Designing a minibinder against Rubinisphaera heme oxygenase

The target was heme oxygenase from Rubinisphaera, possibly a single domain of it: MSVMDVLRQATRPQHEKLHEVVSLDEMTQDRDSYAEMLRRYLAAVQPSEAEANSYLAELPSEIGLDWNERLQKSDWLAADLSELGGSVSVDIAPCYGELASPAPDGPEKLGDPELLGRFLGTVYVMEGMTLGADRMVGVIAERLSVSSDSGARFFSGYGRENATMWKQFRVWGAEQDVDVDLAAETAREIFGRFERCLSGQSRTGECA

The starting minibinder was: MSIDEEIERAIREARALLEELGDETATEKFERIMEFDFDQPSDFRFSLEVFLIMLRDRRRRQRRRRRRRRR

Predicted structure:
């Protein structure tokens, strides 16, 4: 069983739950509802990309794929929010600090399979999200008169390359020597973050 | 309702809307959804649900255009 099959199976309940918390009709009611949903996505994506970059910084420099290109989703969300209302103020500090930490206490460090496992689990959620976003972007664009240049950059993802980018990611991921259990645990934690952020439950109510 | 029942209902509604609309590009999109190898049934259901939203939107626009022209 490939690591990608393990990740898919281990995250199935979380994946299904995420479909339940995203309502296309609700987020496309008006531009304010859409901007609120973009802020919720940003609250989940921004710390996840920061964590992915922290793992990447500790890994060998040539692990494959272009991660500078792929880890731009928080920038896309910020640009979309700027187009819609100017303010990109997102309070992400109250989100749970239960996310996978790259460094344990003391002198222990994560080895390369553990770091790559956390990285893979984190980006698995974000790269898989582009397929879900691609399914929605047409409706978003038509209802709200937005486009990849004007408010729908995040949901457009890689545009016509969305399927290709996902296939390349799956092939790359299956070739990596990772701590599979850690990758699965990390992916479930990241799905949990997205569920909390996207559901509209107060980010500050439980963190205090 | 089971996810299989939700999928079957969505397919029936999509086929009915496609016949009403006569929209060739929408029909081609539906065929690609039906041919796609989704990893999970929930992804297939989600794609169908979004597709239905698109079809209902197009039906509303078509009905508005017909009313304007008949005036």
């Amino acid at each position: 069983m490939s690591v990608m099959d393990v990740l898919r199976q281990a995250t199935r309940p979380q994946h299904e739950k995420l479909h339940e918390v995203v309502s296309l009709d609700e987020m496309t009611q008006d531009r304010d509802s859409y901007a609120e949903m973009l802020r919720r996505y940003l609250a989940a994506v921004q710390p996840s990309e920061a964590e992915a970059n922290s793992y990447l910084a500790e890994l060998p420099s040539e692990i494959g794929l272009d991660w500078n290109e792929r880890l731009q989703k928080s920038d896309w969300l910020a640009a979309d929010l700027s187009e819609l209302g100017g303010s990109v103020s997102v309070d992400i500090a109250p989100c749970y600090g239960e996310l996978a930490s790259p460094a344990p206490d003391g002198p222990e460090k994560l080895g390369d399979p553990e770091l790559l496992g956390r990285f893979l689990g984190t980006v698995y959620v974000m790269e898989g999200m582009t397929l879900g976003a691609d399914r929605m972007v047409g409706v978003i664009a038509e209802r709200l008169s937005v486009s990849s240049d004007s408010g729908a950059r995040f949901f457009s993802g890689y545009g016509r390359e969305n399927a290709t980018m996902w296939k390349q990611f799956r092939v790359w991921g299956a070739e990596q020597d990772v701590d599979v259990d850690l990758a699965a645990e990390t992916a479930r934690e990241i799905f949990g973050r997205f569920e909390r952020c996207l559901s509209g439950q107060s980010r500050t109510g439980e963190c205090a | 309702m089971s996810i299989d029942e939700e999928i079957e209902r969505a397919i029936r509604e999509a086929r009915a809307l496609l016949e009403e609309l006569g929209d060739e590009t929408a029909t081609e999109k539906f065929e690609r959804i039906m041919e796609f190898d989704f990893d999970q049934p929930s992804d297939f259901r989600f794609s169908l649900e979004v597709f239905l939203i698109m079809l209902r939107d197009r039906r509303r626009r078509q009905r508005r255009r017909r009313r304007r022209r008949r005036r």

Every structure and every verdict on binding here came from computation, not from experiment.

The first step changed Asp43 to Gly, Phe46 to Ser and Ile53 to Val, all in the binder's third helix, and computed binding went down. Asp43 had hydrogen-bonded to the target's His15 and His19, which glycine only grazed. Phe46 had packed against the target's His19, Arg135 and Met136, whereas serine reached only His19. Valine kept isoleucine's contacts with the target's Leu24 and Val139, so the other substitutions were likelier culprits. The starting design remained the incumbent, the best so far.

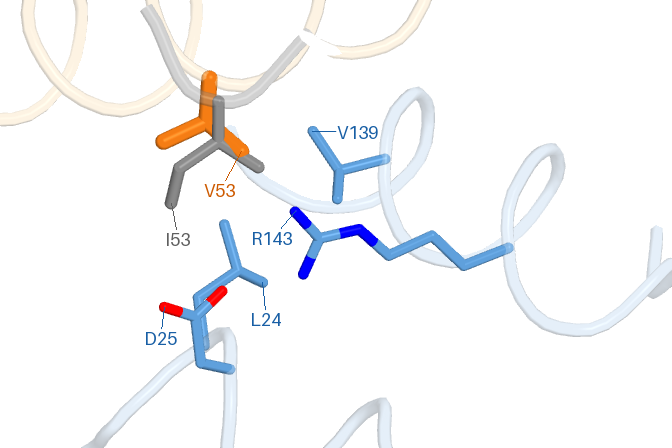
Ile53 to Val near the target's Leu24 and Val139, with the old side chain in gray, the new one in orange and target residues in blue, as in all the close-ups. Only one of the repeated predictions is pictured each time, with dashes for its possible hydrogen bonds; the text counts only contacts that most of the models share.

With Ile53 to Gln and Asp57 to Gln, predicted affinity decreased sharply. Gln53 gave up the hydrophobic packing on the target's Leu24 and Val139. A helical turn further along, Asp57 had formed a salt bridge with the target's Arg143, which neutral glutamine could not replace. Either loss may have mattered.

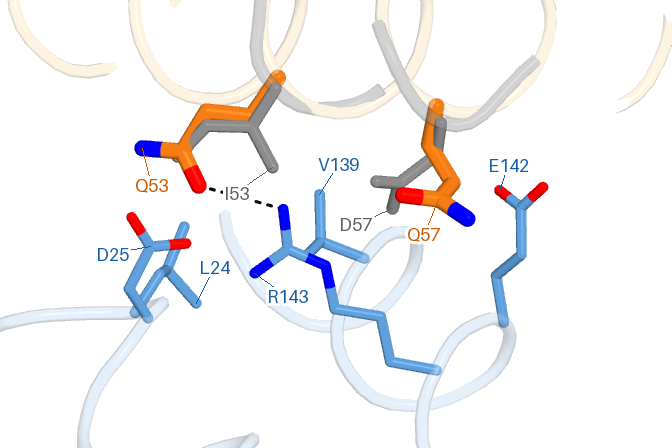
Ile53 to Gln and Asp57 to Gln, with the target's Leu24, Val139, Glu142 and Arg143.

Changing Phe46 to Gln and Val50 to Gly gave a design that ranked worse. Glutamine hydrogen-bonded to the target's His19 but no longer packed on Arg135 or Met136. Val50 had rested against the target's Leu24 and Met136, and glycine made only glancing contact. The new hydrogen bond apparently did not repay the lost packing, and glycine may also have loosened the helix.

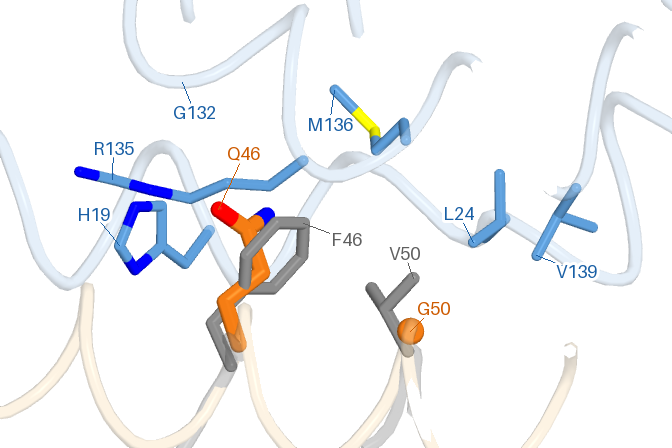
Phe46 to Gln and Val50 to Gly, with the target's His19, Leu24, Arg135 and Met136.

Next came Ile53 to Trp and Asp57 to Trp, and computed binding went far down. Trp53 spread across the target's Leu24, Asp25, Val139 and Arg143 and hydrogen-bonded to Asp25. Trp57 lay against the target's Glu142, leaving Arg143 without its salt bridge. Broader contact seemed a poor trade for that charge pair, though the bulky rings could also have fitted badly.

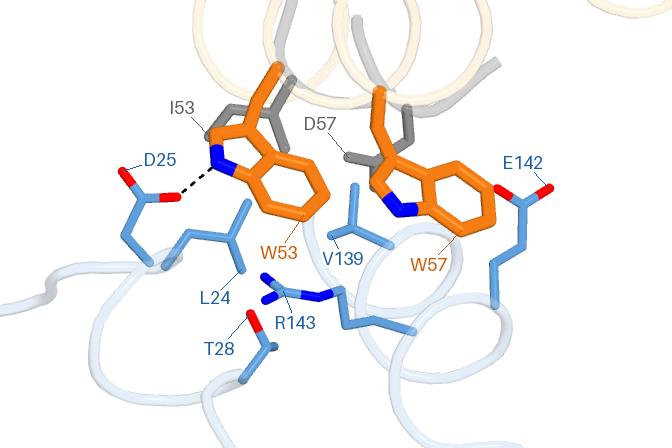
Ile53 to Trp and Asp57 to Trp, with the target's Leu24, Asp25, Val139, Glu142 and Arg143.

Gln40 to Arg, in the binder loop before the third helix, was paired with Ser47 to Lys in the helix itself. The design ranked far worse, and its placement on the target was too uncertain to read contacts from. Gln40 had packed on the target's Arg12 and Ser47 on its Arg135, so repulsion between positive charges was a plausible cause.

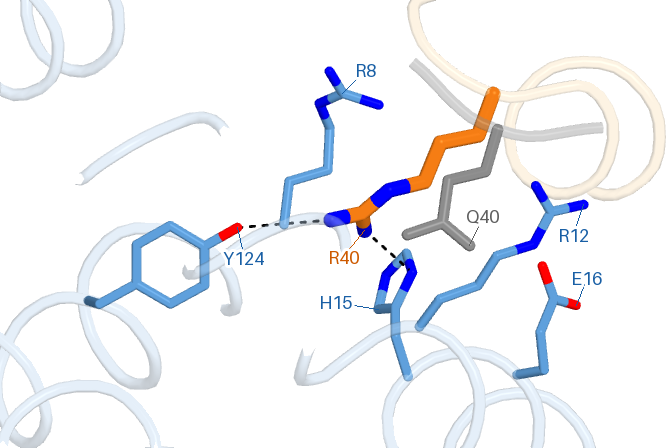
Gln40 to Arg, with the target's Arg8, Arg12, His15 and Glu16.

Gln40 to Asp with Val50 to Asp left predicted affinity about unchanged. Asp40 formed a salt bridge with the target's Arg12, and Asp50 formed one with its Arg135. Meanwhile, the binder's Phe38, Asp43 and Phe46 lost contacts with the target's Arg135, His15 and Met136, respectively. Gains and losses may have cancelled, and the incumbent stayed.

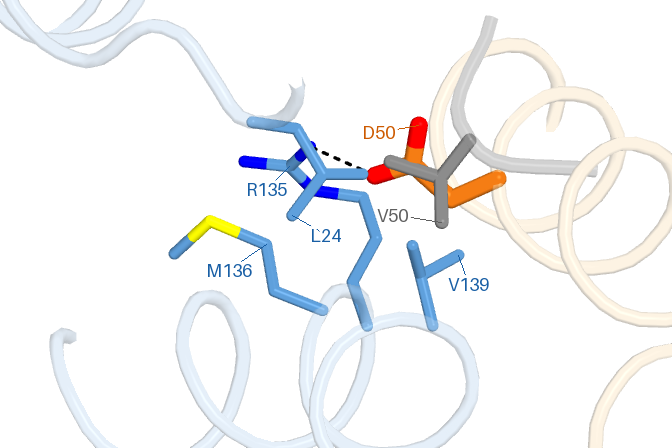
Val50 to Asp, with the target's Leu24, Arg135, Met136 and Val139.

The following step combined Gln40 to His, Ser47 to Asn and Ile53 to Leu, and predicted affinity decreased greatly. His40 still packed on the target's Arg12, and Asn47 added a hydrogen bond to its Arg135. However, Leu53 exchanged the target's Val139 for Asp25, and the binder's Phe38 came away from Arg135. These modest shifts did not readily explain so large a drop.

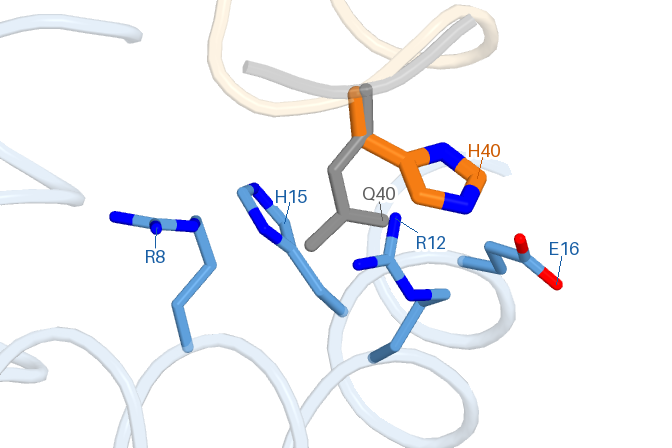
Gln40 to His, with the target's Arg8, Arg12, His15 and Glu16.

When Gln40 to Glu was combined with Ile53 to Thr, computed binding went up. Glu40 packed against and formed salt bridges with the target's Arg8 and Arg12, while the binder's Asp39 left Arg8. Glutamate's charge and its longer reach than aspartate probably suited these arginines. Threonine, branched near the backbone like isoleucine, preserved the packing on the target's Leu24 and Val139. Neither substitution was tested alone, and both were carried forward in the new incumbent.

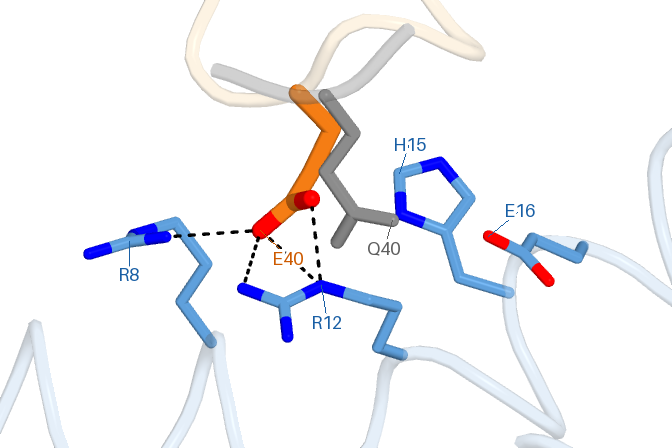
Gln40 to Glu, with the target's Arg8, Arg12, His15 and Glu16.

Thr53 to Ser together with Arg58 to Tyr ranked about level with that incumbent and was not kept. Serine only brushed the target's Leu24 and Arg143. Arg58, also in the binder's third helix, had formed a salt bridge with the target's Glu142, whereas tyrosine found no stable partner. Neither the original packing nor that bridge appeared essential here.

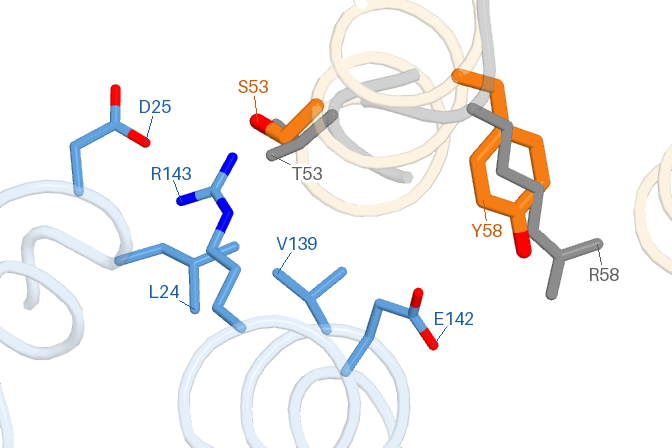
Thr53 to Ser and Arg58 to Tyr, with the target's Leu24, Val139, Glu142 and Arg143.

Predicted affinity decreased steeply after Phe46 to Glu, Ser47 to Lys and Arg58 to Met. Glu46 and Lys47 formed salt bridges with the target's Arg135 and Asp134, respectively, and Met58 merely packed on its Glu142. But position 46 lost the target's Met136, and the binder's Phe38 and Glu40 lost packing on the target's arginines. The new charge pairs may have come at the expense of the overall fit.

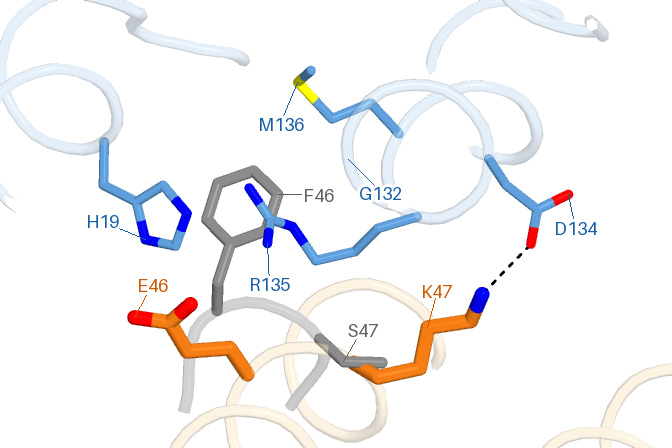
Phe46 to Glu and Ser47 to Lys, with the target's His19, Asp134, Arg135 and Met136.

Asp39 to Asn and Asp57 to Asn produced a design that ranked far worse. In the incumbent, the loop residue Asp39 had hydrogen-bonded to the target's Trp166 and formed a salt bridge with its Arg170. Asn39 turned to the target's Arg8 and Tyr124 instead, while Asn57 only skimmed Arg143. Since asparagine is nearly the shape of aspartate, the result pointed to charge at one or both positions.

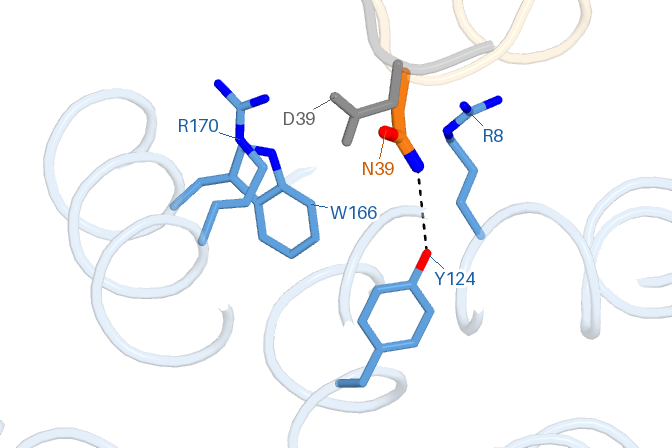
Asp39 to Asn, with the target's Arg8, Tyr124, Trp166 and Arg170.

The next substitutions were Asp43 to Glu, Thr53 to Leu and Arg58 to Lys, and computed binding went down. Glu43 kept the hydrogen bonds to the target's His15 and His19, along with the salt bridge that Asp43 made to its Arg135 in the incumbent. Lys58 let go of the target's Glu142, though losing that bridge had been tolerated with tyrosine. Leu53 again traded the target's Val139 for Asp25, hinting that leucine's shape suited this spot poorly.

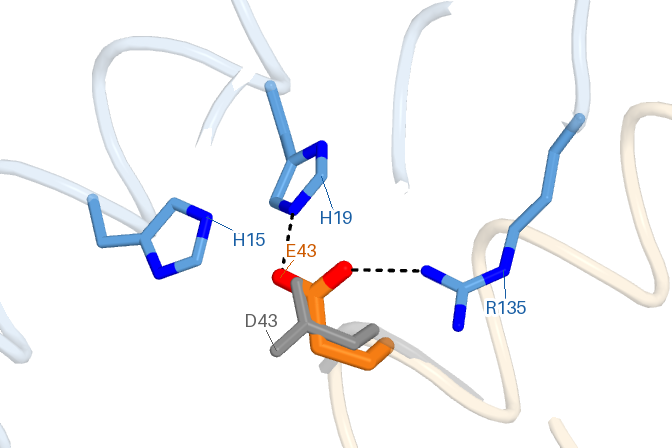
Asp43 to Glu, with the target's His15, His19 and Arg135.

Phe36 to Arg, in the binder's loop, came with Phe46 to Trp, and predicted affinity decreased markedly. Phe36 had lightly touched the target's Arg135 and Ala163, and arginine now put a like charge beside Arg135. Trp46 held on to the target's Met136 but lost His19 and Arg135. Repulsion, an oversized ring or both could have been responsible.

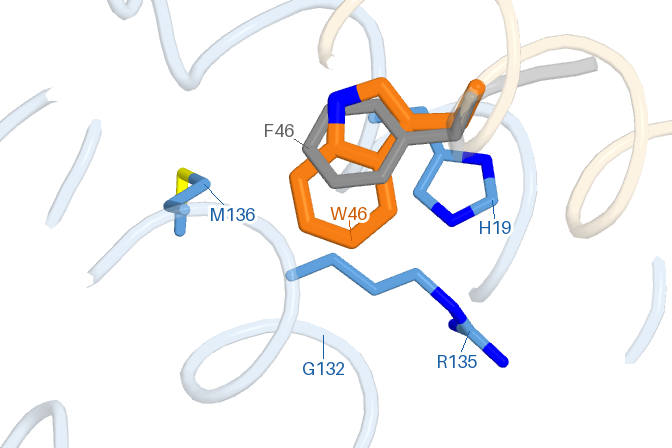
Phe46 to Trp, with the target's His19, Gly132, Arg135 and Met136.

A design carrying Ser42 to Pro and Arg58 to Lys ranked far worse. Position 42, near the start of the third helix, made only faint contact before and after, around the target's Glu16 and His19. Lys58 again missed the target's Glu142, and the binder's Glu40 lost its packing on Arg12. Proline's rigid backbone might have shifted the adjoining loop, but the contacts left the size of the drop unexplained.

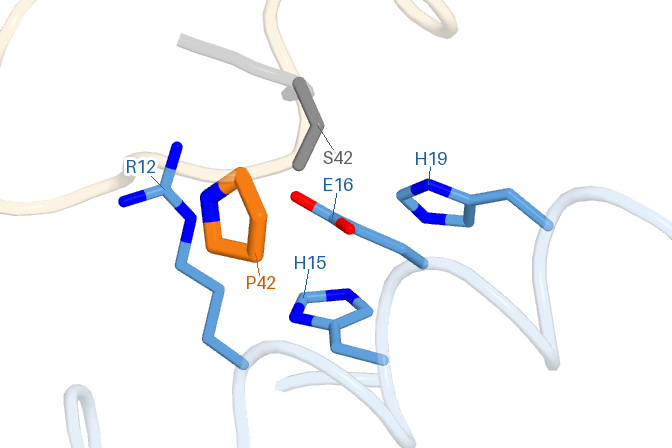
Ser42 to Pro, with the target's Arg12, His15, Glu16 and His19.

Computed binding went down heavily with Glu40 to Met and Asp57 to Asn. No reliable arrangement of the complex emerged, so the new contacts were unknown. The substitutions removed the charges that had paired with the target's Arg8, Arg12 and Arg143, which may have loosened both ends of the interface at once.

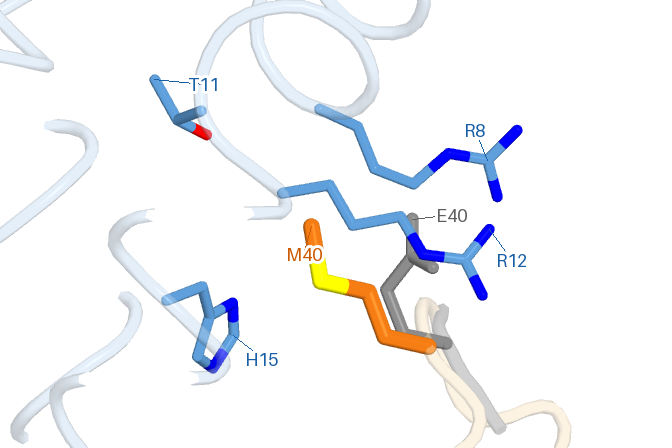
Glu40 to Met, with the target's Arg8, Thr11, Arg12 and His15.

After Phe38 to Ile and Phe46 to Arg, predicted affinity decreased. Phe38, in the binder's loop, had packed on the target's Arg135, and isoleucine made no lasting contact. Arg46 gained a salt bridge to the target's Glu16 and a hydrogen bond to His19 but abandoned Arg135 and Met136. Aromatic rings can lie favorably against arginine, and the polar gains apparently did not make up for their removal.

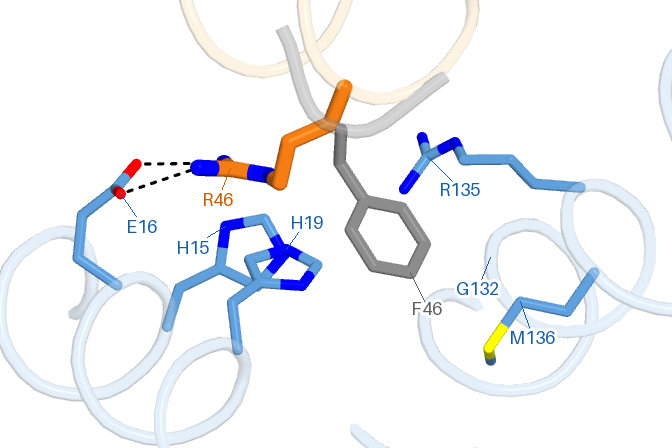
Phe46 to Arg, with the target's Glu16, His19, Arg135 and Met136.

Phe36 to Lys, Thr53 to Asn and Asp57 to Arg together ranked far worse, and the binder could not be placed with confidence. Judging from the incumbent, Lys36 would have brought positive charge near the target's Arg135, and Arg57 would have turned attraction to its Arg143 into repulsion. Asn53 also lacked the methyl group threonine could offer the target's Leu24 and Val139.

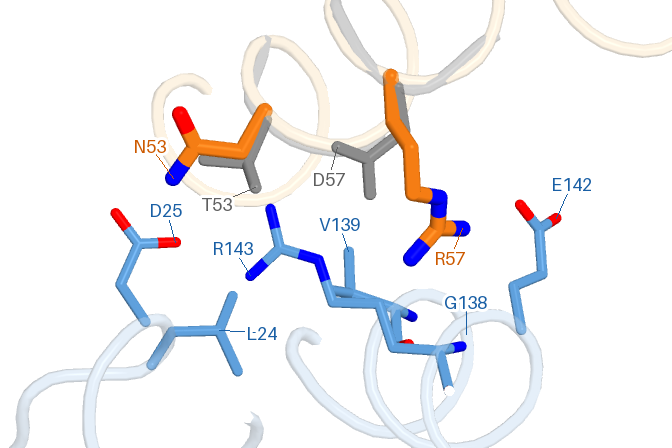
Asp57 to Arg and Thr53 to Asn, laid onto the incumbent's pose, with the target's Leu24, Val139 and Arg143.

With Asp39 to Glu, Val50 to Ala and Met54 to Leu, predicted affinity increased. Glu39 kept the hydrogen bond to the target's Trp166 and the salt bridge to Arg170, and now packed along that arginine too. In the third helix, Leu54 settled against the target's Val139 and Glu142, which methionine had only grazed. Ala50 gave up valine's packing on the target's Leu24 and Met136, while the binder's Arg60 no longer sat close to the like-charged Arg143. Any of these shifts might have contributed, and all three substitutions were kept.

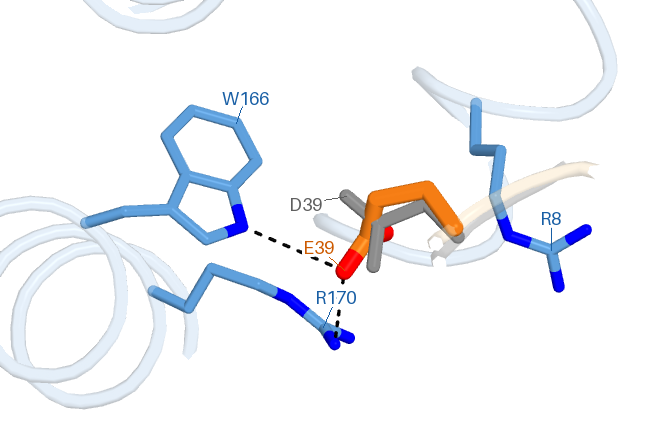
Asp39 to Glu, with the target's Arg8, Trp166 and Arg170.

This incumbent was the best design overall. It carried Glu39, Glu40, Ala50, Thr53 and Leu54, ranked far better than the start and had a confidently predicted interface.

Its sequence was: MSIDEEIERAIREARALLEELGDETATEKFERIMEFDFEEPSDFRFSLEAFLTLLRDRRRRQRRRRRRRRR

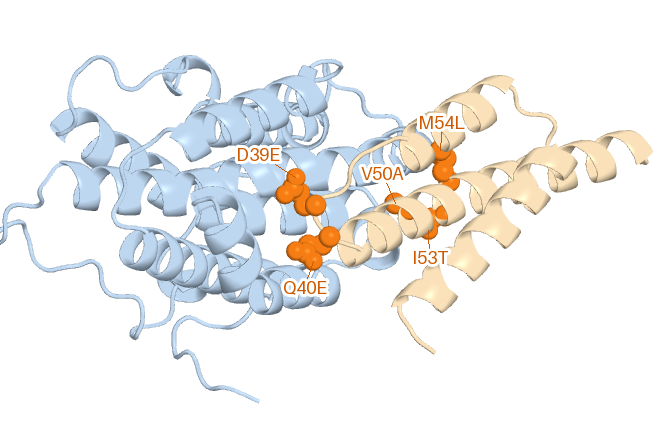
The whole final complex, with the target in pale blue, the binder in pale orange and side chains that differ from the start as orange spheres.

Above all, the predictions favored acidic binder residues facing the target's arginines: Glu39 at Arg170 and Trp166, Glu40 at Arg8 and Arg12, Asp43 at Arg135 and the nearby His15 and His19, and Asp57 at Arg143. Every design that replaced Asp57 ranked far worse, although substitutions always came in groups, so the roles of single residues remained inferences.

Between these charges, the predictions favored moderately sized side chains that packed well. Phe46 lay against the target's His19, Arg135 and Met136, and no design replacing it matched its incumbent. Phe36 packed on the target's Leu131, while Phe38 and the small Ser47 flanked its Arg135. Compact Thr53 met the target's Leu24 and Val139, with Leu54 beside it on Val139 and Glu142. Position 50 tolerated alanine or aspartate. The binder's Arg58 and Arg61 paired with the target's Glu142, though the Arg58 bridge appeared dispensable.

The predictions argued against positive charge at binder positions 36, 40, 47 and 57, against tryptophan at 46 or 53 and leucine at 53, and against giving up aromatic packing merely to add a hydrogen bond or salt bridge.